User: A lysine projects from a helix in the middle of the site on my target, 2-phospho-L-lactate guanylyltransferase from an Acidobacteriota bacterium. How does my 64-residue minibinder meet it?

Target: MRYILLPIKDLTRAKQRLADRFTQAERTELAWAMLEHTFAAVAAVKNIDGVAVVTLYQPAIALAERYGFAAILEREQVSESHSVDFGSRELTARGVKAVLRLPLDLPLLQTADIETILSHDMQPAPSCVIVPSREGTGTNAILRRPPALFPSHFGQNSLPKHLAEAEIAKAQCTVIELPRIALDIDDANDVSVLLATEDDSPVRQWLLAHSIHERLTDSGA

Starting binder: VRRRGRYTEEDDEELNKDFSKLFKALRKGQVDEFFKELSKIEFNEYELAIFKIMLRMFIKKQAR

The two are predicted to dock like this:
């Protein structure tokens, strides 16, 4: 049994690195648009037994119910690593044998990318599949068999940290590069990269419809 | 050795600062500075594994 795990933070404080150009309301709306995009892409995956959100954010729980996703409730959110490790242990207790963690800020994510990750799933355990960030030092997707194979280290230098954990756990580890997953949205440069892409992403269209690109220039019109 | 228990946010921040100093010296070709900073660090098994991986990544990047 394989699950996708979506750790979801309280979006009322989303995207703080965009605060110099966008109001909190705008940043929350952008984060929600990316969450909806992610849910739609994940819901269309065929080679998975379920999807779980790990969160305390009620709007996300309500949306997860509409999609038929499981909800793993947190009492507090300390870090993404804590949330993912908690969700992975909960899914292990439910008989899940592998967990694919995806973040909610991949505006170019497509169902086919997720299927590609799943196609690299390796048995026997222990194994993992990692998709790096665009800059090459982060972890934008990680599939672990078993789900709690090693502690999560999301944040700066997460790729070498996760690779080190896989080595110590003596796990087969595959790193694959997926351009659409490699772009996550954290700061204004990431938004500019997305806008320059000739991709028909719903998130990109949302940005254009809200004239966000005009707010990224030095002229600040 | 800090392999027991969970890494704190402070532990991660200190490790990232150490790596930043080391790889800044390498990018600048400052061999003496690199070894000066390296001598200040006592790696546990996990931290040494990370450092080796980051060195491999650095070498690959230089070969491009």
């Amino acid at each position: 049994m394989r699950y996708i795990l979506l750790p979801i933070k309280d979006l009322t404080r989303a995207k703080q690195r965009l605060a110099d150009r966008f109001t909190q309301a705008e940043r929350t709306e952008l984060a929600w648009a990316m969450l909806e995009h992610t849910f739609a892409a994940v819901a269309a995956v065929k080679n998975i037994d379920g999807v779980a959100v790990v969160t305390l954010y009620q709007p996300a729980i309500a949306l997860a119910e509409r999609y038929g996703f499981a909800a793993i409730l947190e009492r507090e959110q300390v870090s993404e690593s804590h949330s993912v490790d908690f969700g992975s242990r909960e899914l292990t207790a439910r008989g899940v044998k592998a967990v694919l963690r995806l973040p909610l800020d991949l505006p170019l994510l497509q169902t086919a990318d997720i299927e590609t990750i799943l196609s690299h799933d390796m048995q026997p355990a222990p194994s993992c599949v990692i998709v790096p960030s665009r800059e090459g030092t982060g972890t934008n997707a990680i599939l672990r068999r078993p789900p709690a194979l090693f502690p999560s280290h999301f944040g700066q230098n997460s790729l070498p940290k996760h690779l080190a954990e896989a080595e110590i756990a003596k796990a087969q580890c595959t790193v694959i590069e997926l351009p659409r997953i490699a772009l996550d949205i954290d700061d204004a440069n990431d938004v500019s990269v997305l806008l320059a892409t000739e991709d028909d992403s719903p998130v990109r269209q949302w940005l254009l419809a809200h004239s966000i690109h005009e707010r990224l220039t030095d002229s600040g019109a | 050795v800090r392999r027991r228990g969970r890494y704190t946010e402070e532990d991660d921040e200190e490790l990232n600062k150490d790596f930043s100093k080391l790889f800044k010296a390498l990018r600048k070709g400052q061999v003496d500075e690199f070894f000066k900073e390296l001598s200040k660090i006592e790696f546990n098994e996990y931290e040494l594994a990370i450092f080796k991986i980051m060195l491999r990544m650095f070498i690959k990047k230089q070969a491009r």

Expert: The structures and binding outcomes here are all computed, not measured. That lysine is target Lys161. From the binder's first helix, Asp12 forms a salt bridge with it, while Asn16 hydrogen-bonds to it and to target Asn157. The binder's third helix lays Tyr46, Ala49, Ile50, Ile53, Met54 and Met57 over a largely nonpolar target patch around Pro160 and Ala164.

User: Is the binder change p.Ser20Asp expected to increase affinity?

Expert: Yes, an increase is expected. Ser20, on the first helix, has no steady partner, whereas aspartate hydrogen-bonds to Gln156 in a target loop, though that alone doesn't establish the cause. This candidate becomes the parent sequence, the best so far, on which further changes are made and judged.

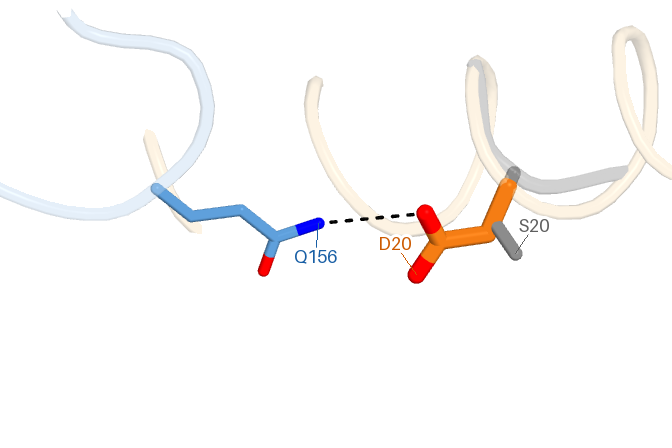
Binder p.Ser20Asp beside target Gln156, with the old side chain gray, the new one orange and target residues blue. Each close-up shows one of several predicted models, with close polar atoms joined by dashes; the discussion ignores those that don't recur across predictions.

User: Does p.Ile50Val loosen the binder's hold?

Expert: No, the predicted hold becomes firmer. Valine, one carbon smaller, sits on the third helix against the same target residues: Pro160, Lys161 and Ala164. Binder Asp12 also gains a hydrogen bond to target His153 and packing against Lys161, so less bulk may let neighbors settle in. The parent sequence takes Val50.

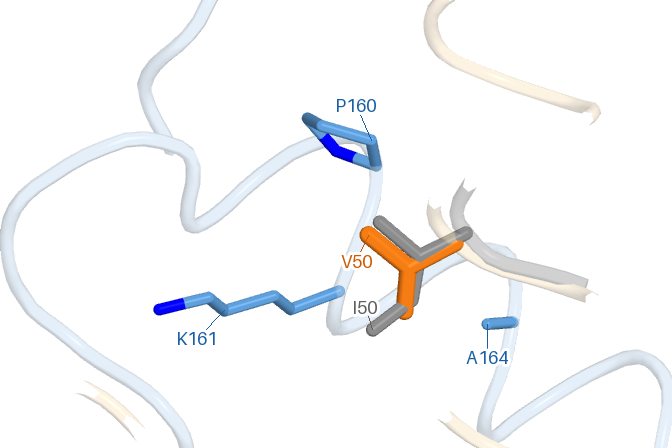
Binder p.Ile50Val with target Pro160, Lys161 and Ala164.

User: How would p.Asn16Arg affect the interaction?

Expert: It is predicted to weaken it greatly. Asparagine rests on target Gln156 and hydrogen-bonds to Asn157 and Lys161; arginine only grazes Gln156. Binder Asp12 also loses its His153 bond and its packing on Lys161, and binder Glu9 loses a hydrogen bond to target Ser79. A long, positive side chain probably fits poorly beside the lysine. Asn16 stays.

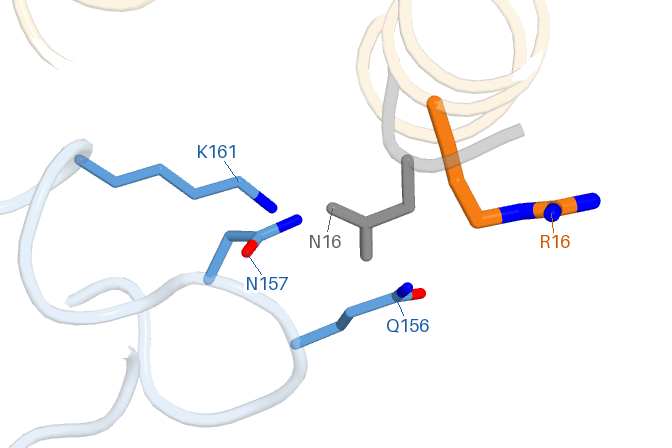
Binder p.Asn16Arg with target Gln156, Asn157 and Lys161.

User: After p.Ala49Lys, does the binder attach better?

Expert: No, it is modelled to attach about as before. The third-helix alanine touches target Ala164, while lysine also reaches Ile168 and Glu167, forming a salt bridge with the latter. The cost of restraining and desolvating a flexible lysine may cancel the benefit. The parent sequence keeps Ala49.

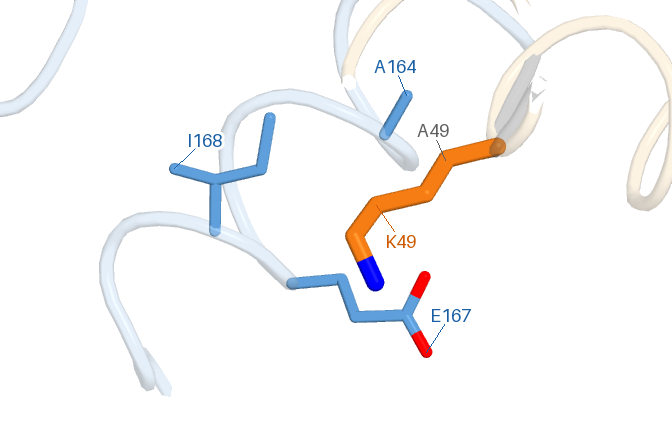
Binder p.Ala49Lys with target Ala164, Glu167 and Ile168.

User: Does the p.Tyr46Phe candidate weaken or strengthen the association?

Expert: Neither, by prediction. Removing the hydroxyl costs a hydrogen bond to target His153, but the ring still lies against His153, Lys161, Ala164, Glu165 and Ile168. That suggests ring packing matters more here than the hydroxyl. Tyr46 stays.

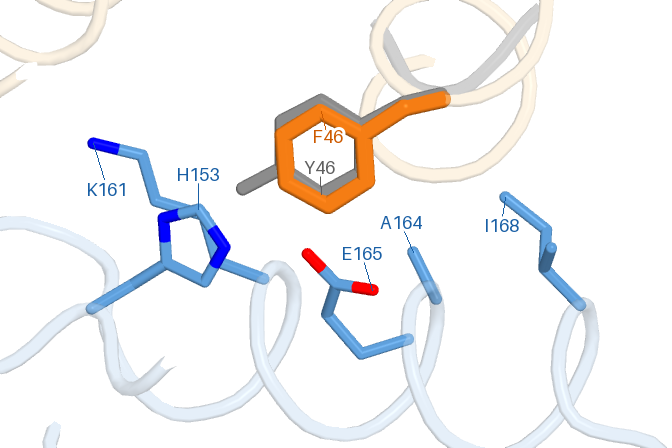
Binder p.Tyr46Phe with target His153, Lys161, Ala164, Glu165 and Ile168.

User: I'm thinking about p.Asn16Asp. Worth it?

Expert: Not for binding; no real difference is expected. Aspartate has nearly asparagine's shape, keeps the contacts with target Gln156 and Asn157, and meets Lys161 through a salt bridge instead of a neutral hydrogen bond. Either short side chain can apparently offer the lysine a suitable oxygen. The parent sequence stands.

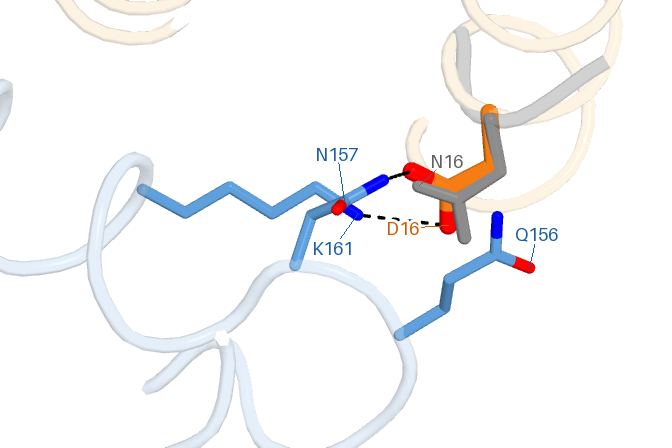
Binder p.Asn16Asp with target Gln156, Asn157 and Lys161.

User: Should p.Glu33Lys raise affinity?

Expert: No, predicted affinity stays about level. Neither residue makes steady contact with the target from this spot on the second helix, which probably explains why reversing the charge matters so little. The change is dropped.

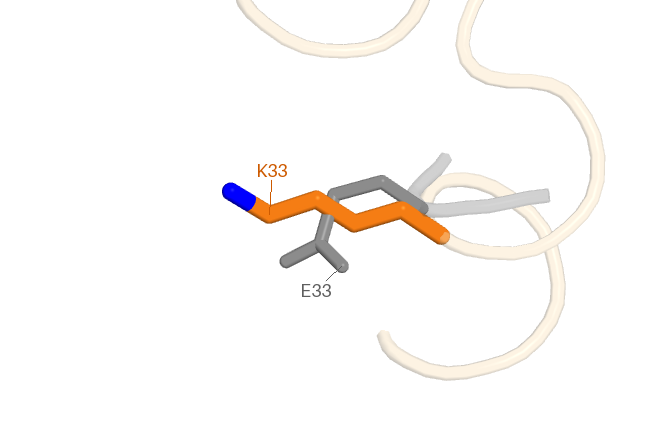
Binder p.Glu33Lys, with no target residue close enough to draw.

User: Does p.Asn16His reduce how well the binder holds on?

Expert: Yes, the computed hold falls sharply. Histidine still leans on target Gln156 but loses the hydrogen bonds to Asn157 and Lys161, and binder Glu9 and Asp12 suffer the same losses as with arginine. Histidine is usually neutral, so size and shape seem to matter here even without a positive charge. Asn16 remains.

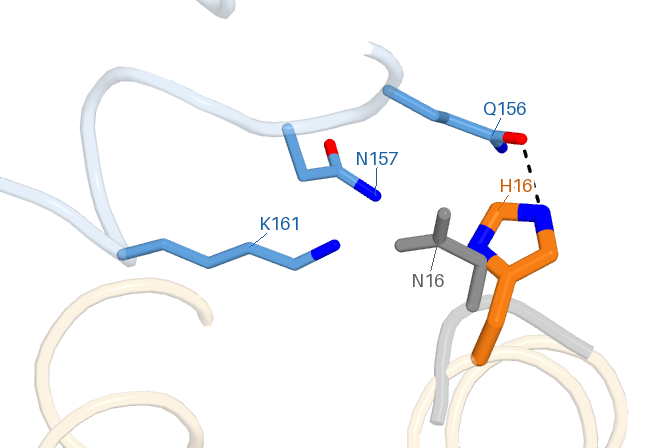
Binder p.Asn16His with target Gln156, Asn157 and Lys161.

User: What would p.Asp12Tyr do to the interaction?

Expert: It would weaken it, according to the prediction. Tyrosine still hydrogen-bonds to target His153 and touches both it and Lys161, but cannot form the salt bridge. Binder Tyr46 gains a bond to the Lys161 backbone, while binder Glu9, Asn16 and Ala49 lose contacts with target Ser79, Asn157 and Ala164, respectively. Lost charge and added bulk may both contribute. Asp12 is kept.

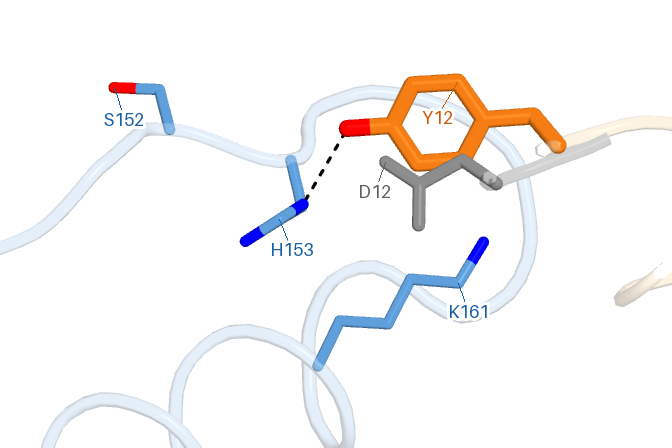
Binder p.Asp12Tyr with target Ser152, His153 and Lys161.

User: Does the binder attach better with p.Asp20Ala?

Expert: No, predicted attachment is about the same. Alanine gives up the hydrogen bond to target Gln156 and finds no steady replacement, so that bond appears dispensable. With no gain, the parent sequence retains Asp20.

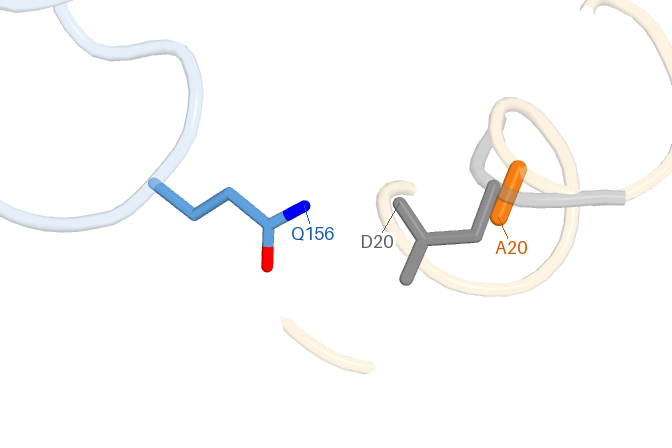
Binder p.Asp20Ala beside target Gln156.

User: Is the association weaker or stronger in the p.Asp20Asn candidate?

Expert: Neither, as modelled. Asparagine hydrogen-bonds to target Gln156 as aspartate does, which suggests the negative charge is unnecessary here. The change is not carried forward.

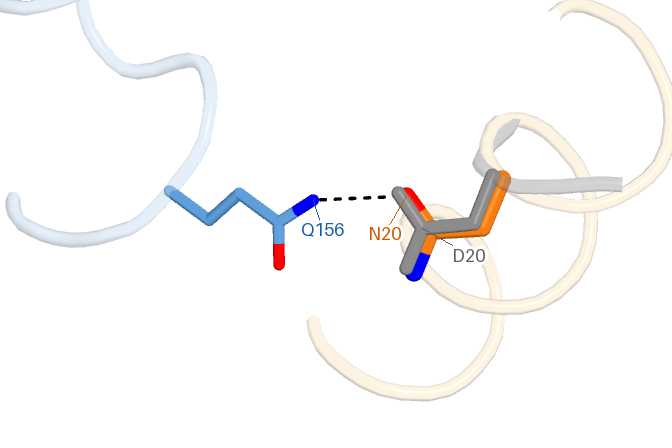
Binder p.Asp20Asn beside target Gln156.

User: Is p.Phe19Thr worth making?

Expert: Probably, yes; a gain in binding is predicted. This first-helix phenylalanine has no steady target contact, and the smaller, polar threonine only brushes target Asn157. Elsewhere, Arg4 in a binder loop gains a salt bridge with target Glu165, while binder Asn16 loses its bond to Asn157. The local contact explains little, so the benefit may be indirect. Thr19 joins the parent sequence.

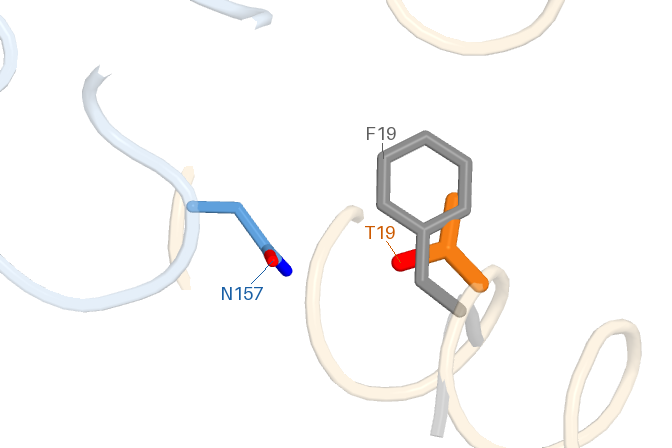
Binder p.Phe19Thr beside target Asn157.

User: Is higher affinity expected from p.Glu9Ser?

Expert: No, a decrease is expected. Glutamate reaches from the first helix to hydrogen-bond with target Ser79. Serine makes no steady contact, probably because it is too short, and binder Asp12 also stops packing against target His153. Glu9 stays.

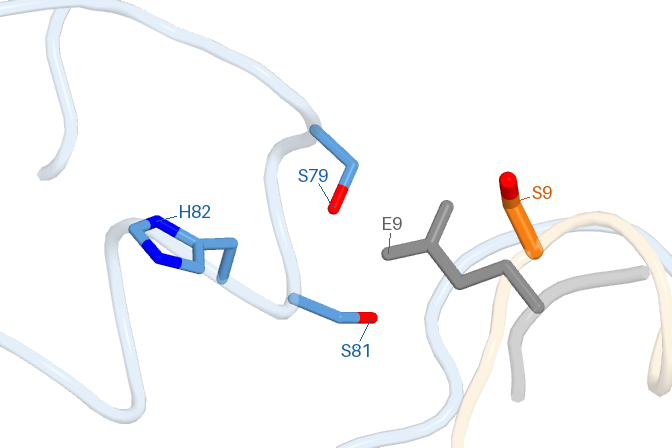
Binder p.Glu9Ser with target Ser79, Ser81 and His82.

User: Does p.Asp20Ser lessen the hold?

Expert: Yes, the predicted hold is reduced. Restoring serine removes the bond to target Gln156, although other contacts appear, including binder Tyr7 against target His153 and binder Asn16 with target Asn157. Alanine lacks the Gln156 bond too, without penalty in the earlier parent sequence, so the contacts don't explain this. Serine's weak preference for helices might contribute. Asp20 is kept.

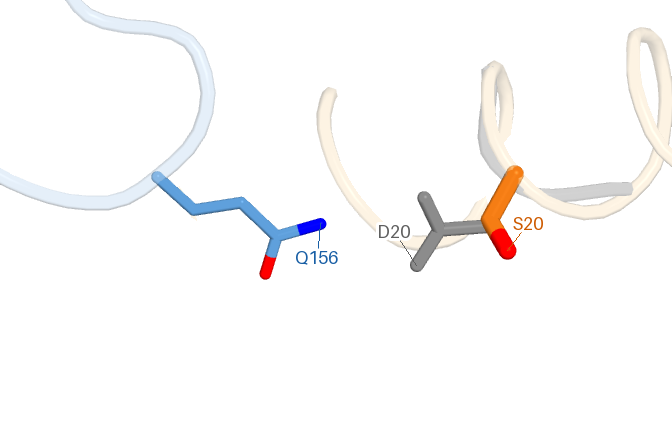
Binder p.Asp20Ser beside target Gln156.

User: How would p.Leu15Thr alter the interaction?

Expert: A large weakening is predicted. Both residues merely skim target Lys161, and the candidate even adds packing, from binder Tyr7 to target Pro151 and His153 and from binder Glu45 to target Ile168. These contacts don't account for the loss. Leucine may support the first helix in a way that polar, beta-branched threonine cannot. Leu15 stays.

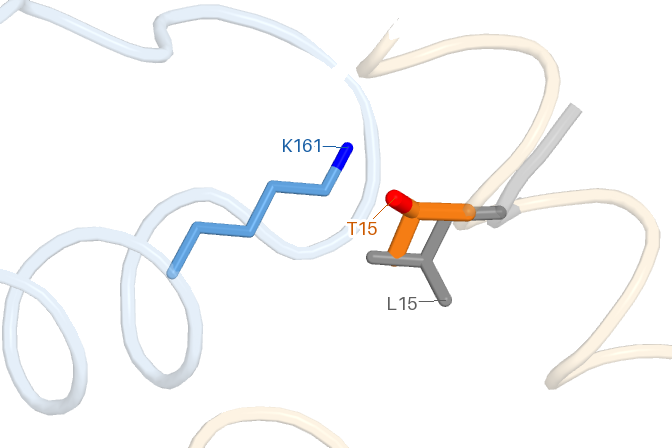
Binder p.Leu15Thr beside target Lys161.

User: Which design comes out best overall?

Expert: The one combining p.Ser20Asp, p.Ile50Val and p.Phe19Thr. It is predicted to bind far better than the start, and its interface is modelled with confidence.

Final binder: VRRRGRYTEEDDEELNKDTDKLFKALRKGQVDEFFKELSKIEFNEYELAVFKIMLRMFIKKQAR

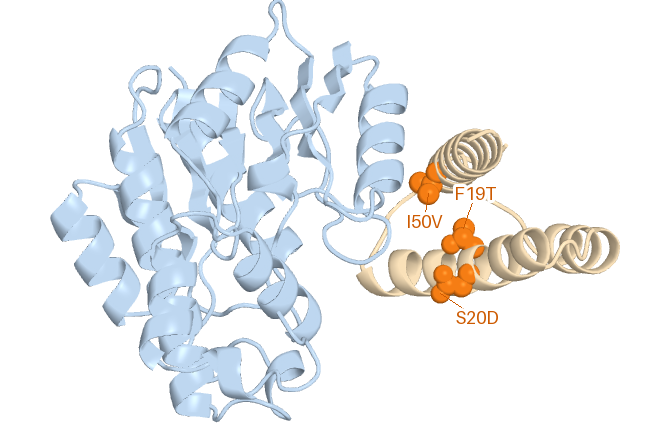
The final complex, with the target pale blue, the binder pale orange and side chains that differ from the start as orange spheres.

User: So what does this target want from a binder?

Expert: The predictions favor short, oxygen-bearing side chains around target Lys161: aspartate at binder position 12, and asparagine or aspartate at 16. They also favor glutamate at 9, reaching target Ser79. Over the target patch around Pro160 and Ala164, they favor valine over isoleucine at binder position 50 and accept either tyrosine or phenylalanine at 46. Binder Ile53, Met54 and Met57 complete that nonpolar cover, though no candidate tests them.

Along the binder's first helix, the predictions favor leucine at 15 and threonine at 19, with aspartate, asparagine or alanine acceptable at 20. They show no gain from lysine at 33 or 49, and they disfavor bulky replacements at 12 or 16, threonine at 15, and serine at 9 or 20.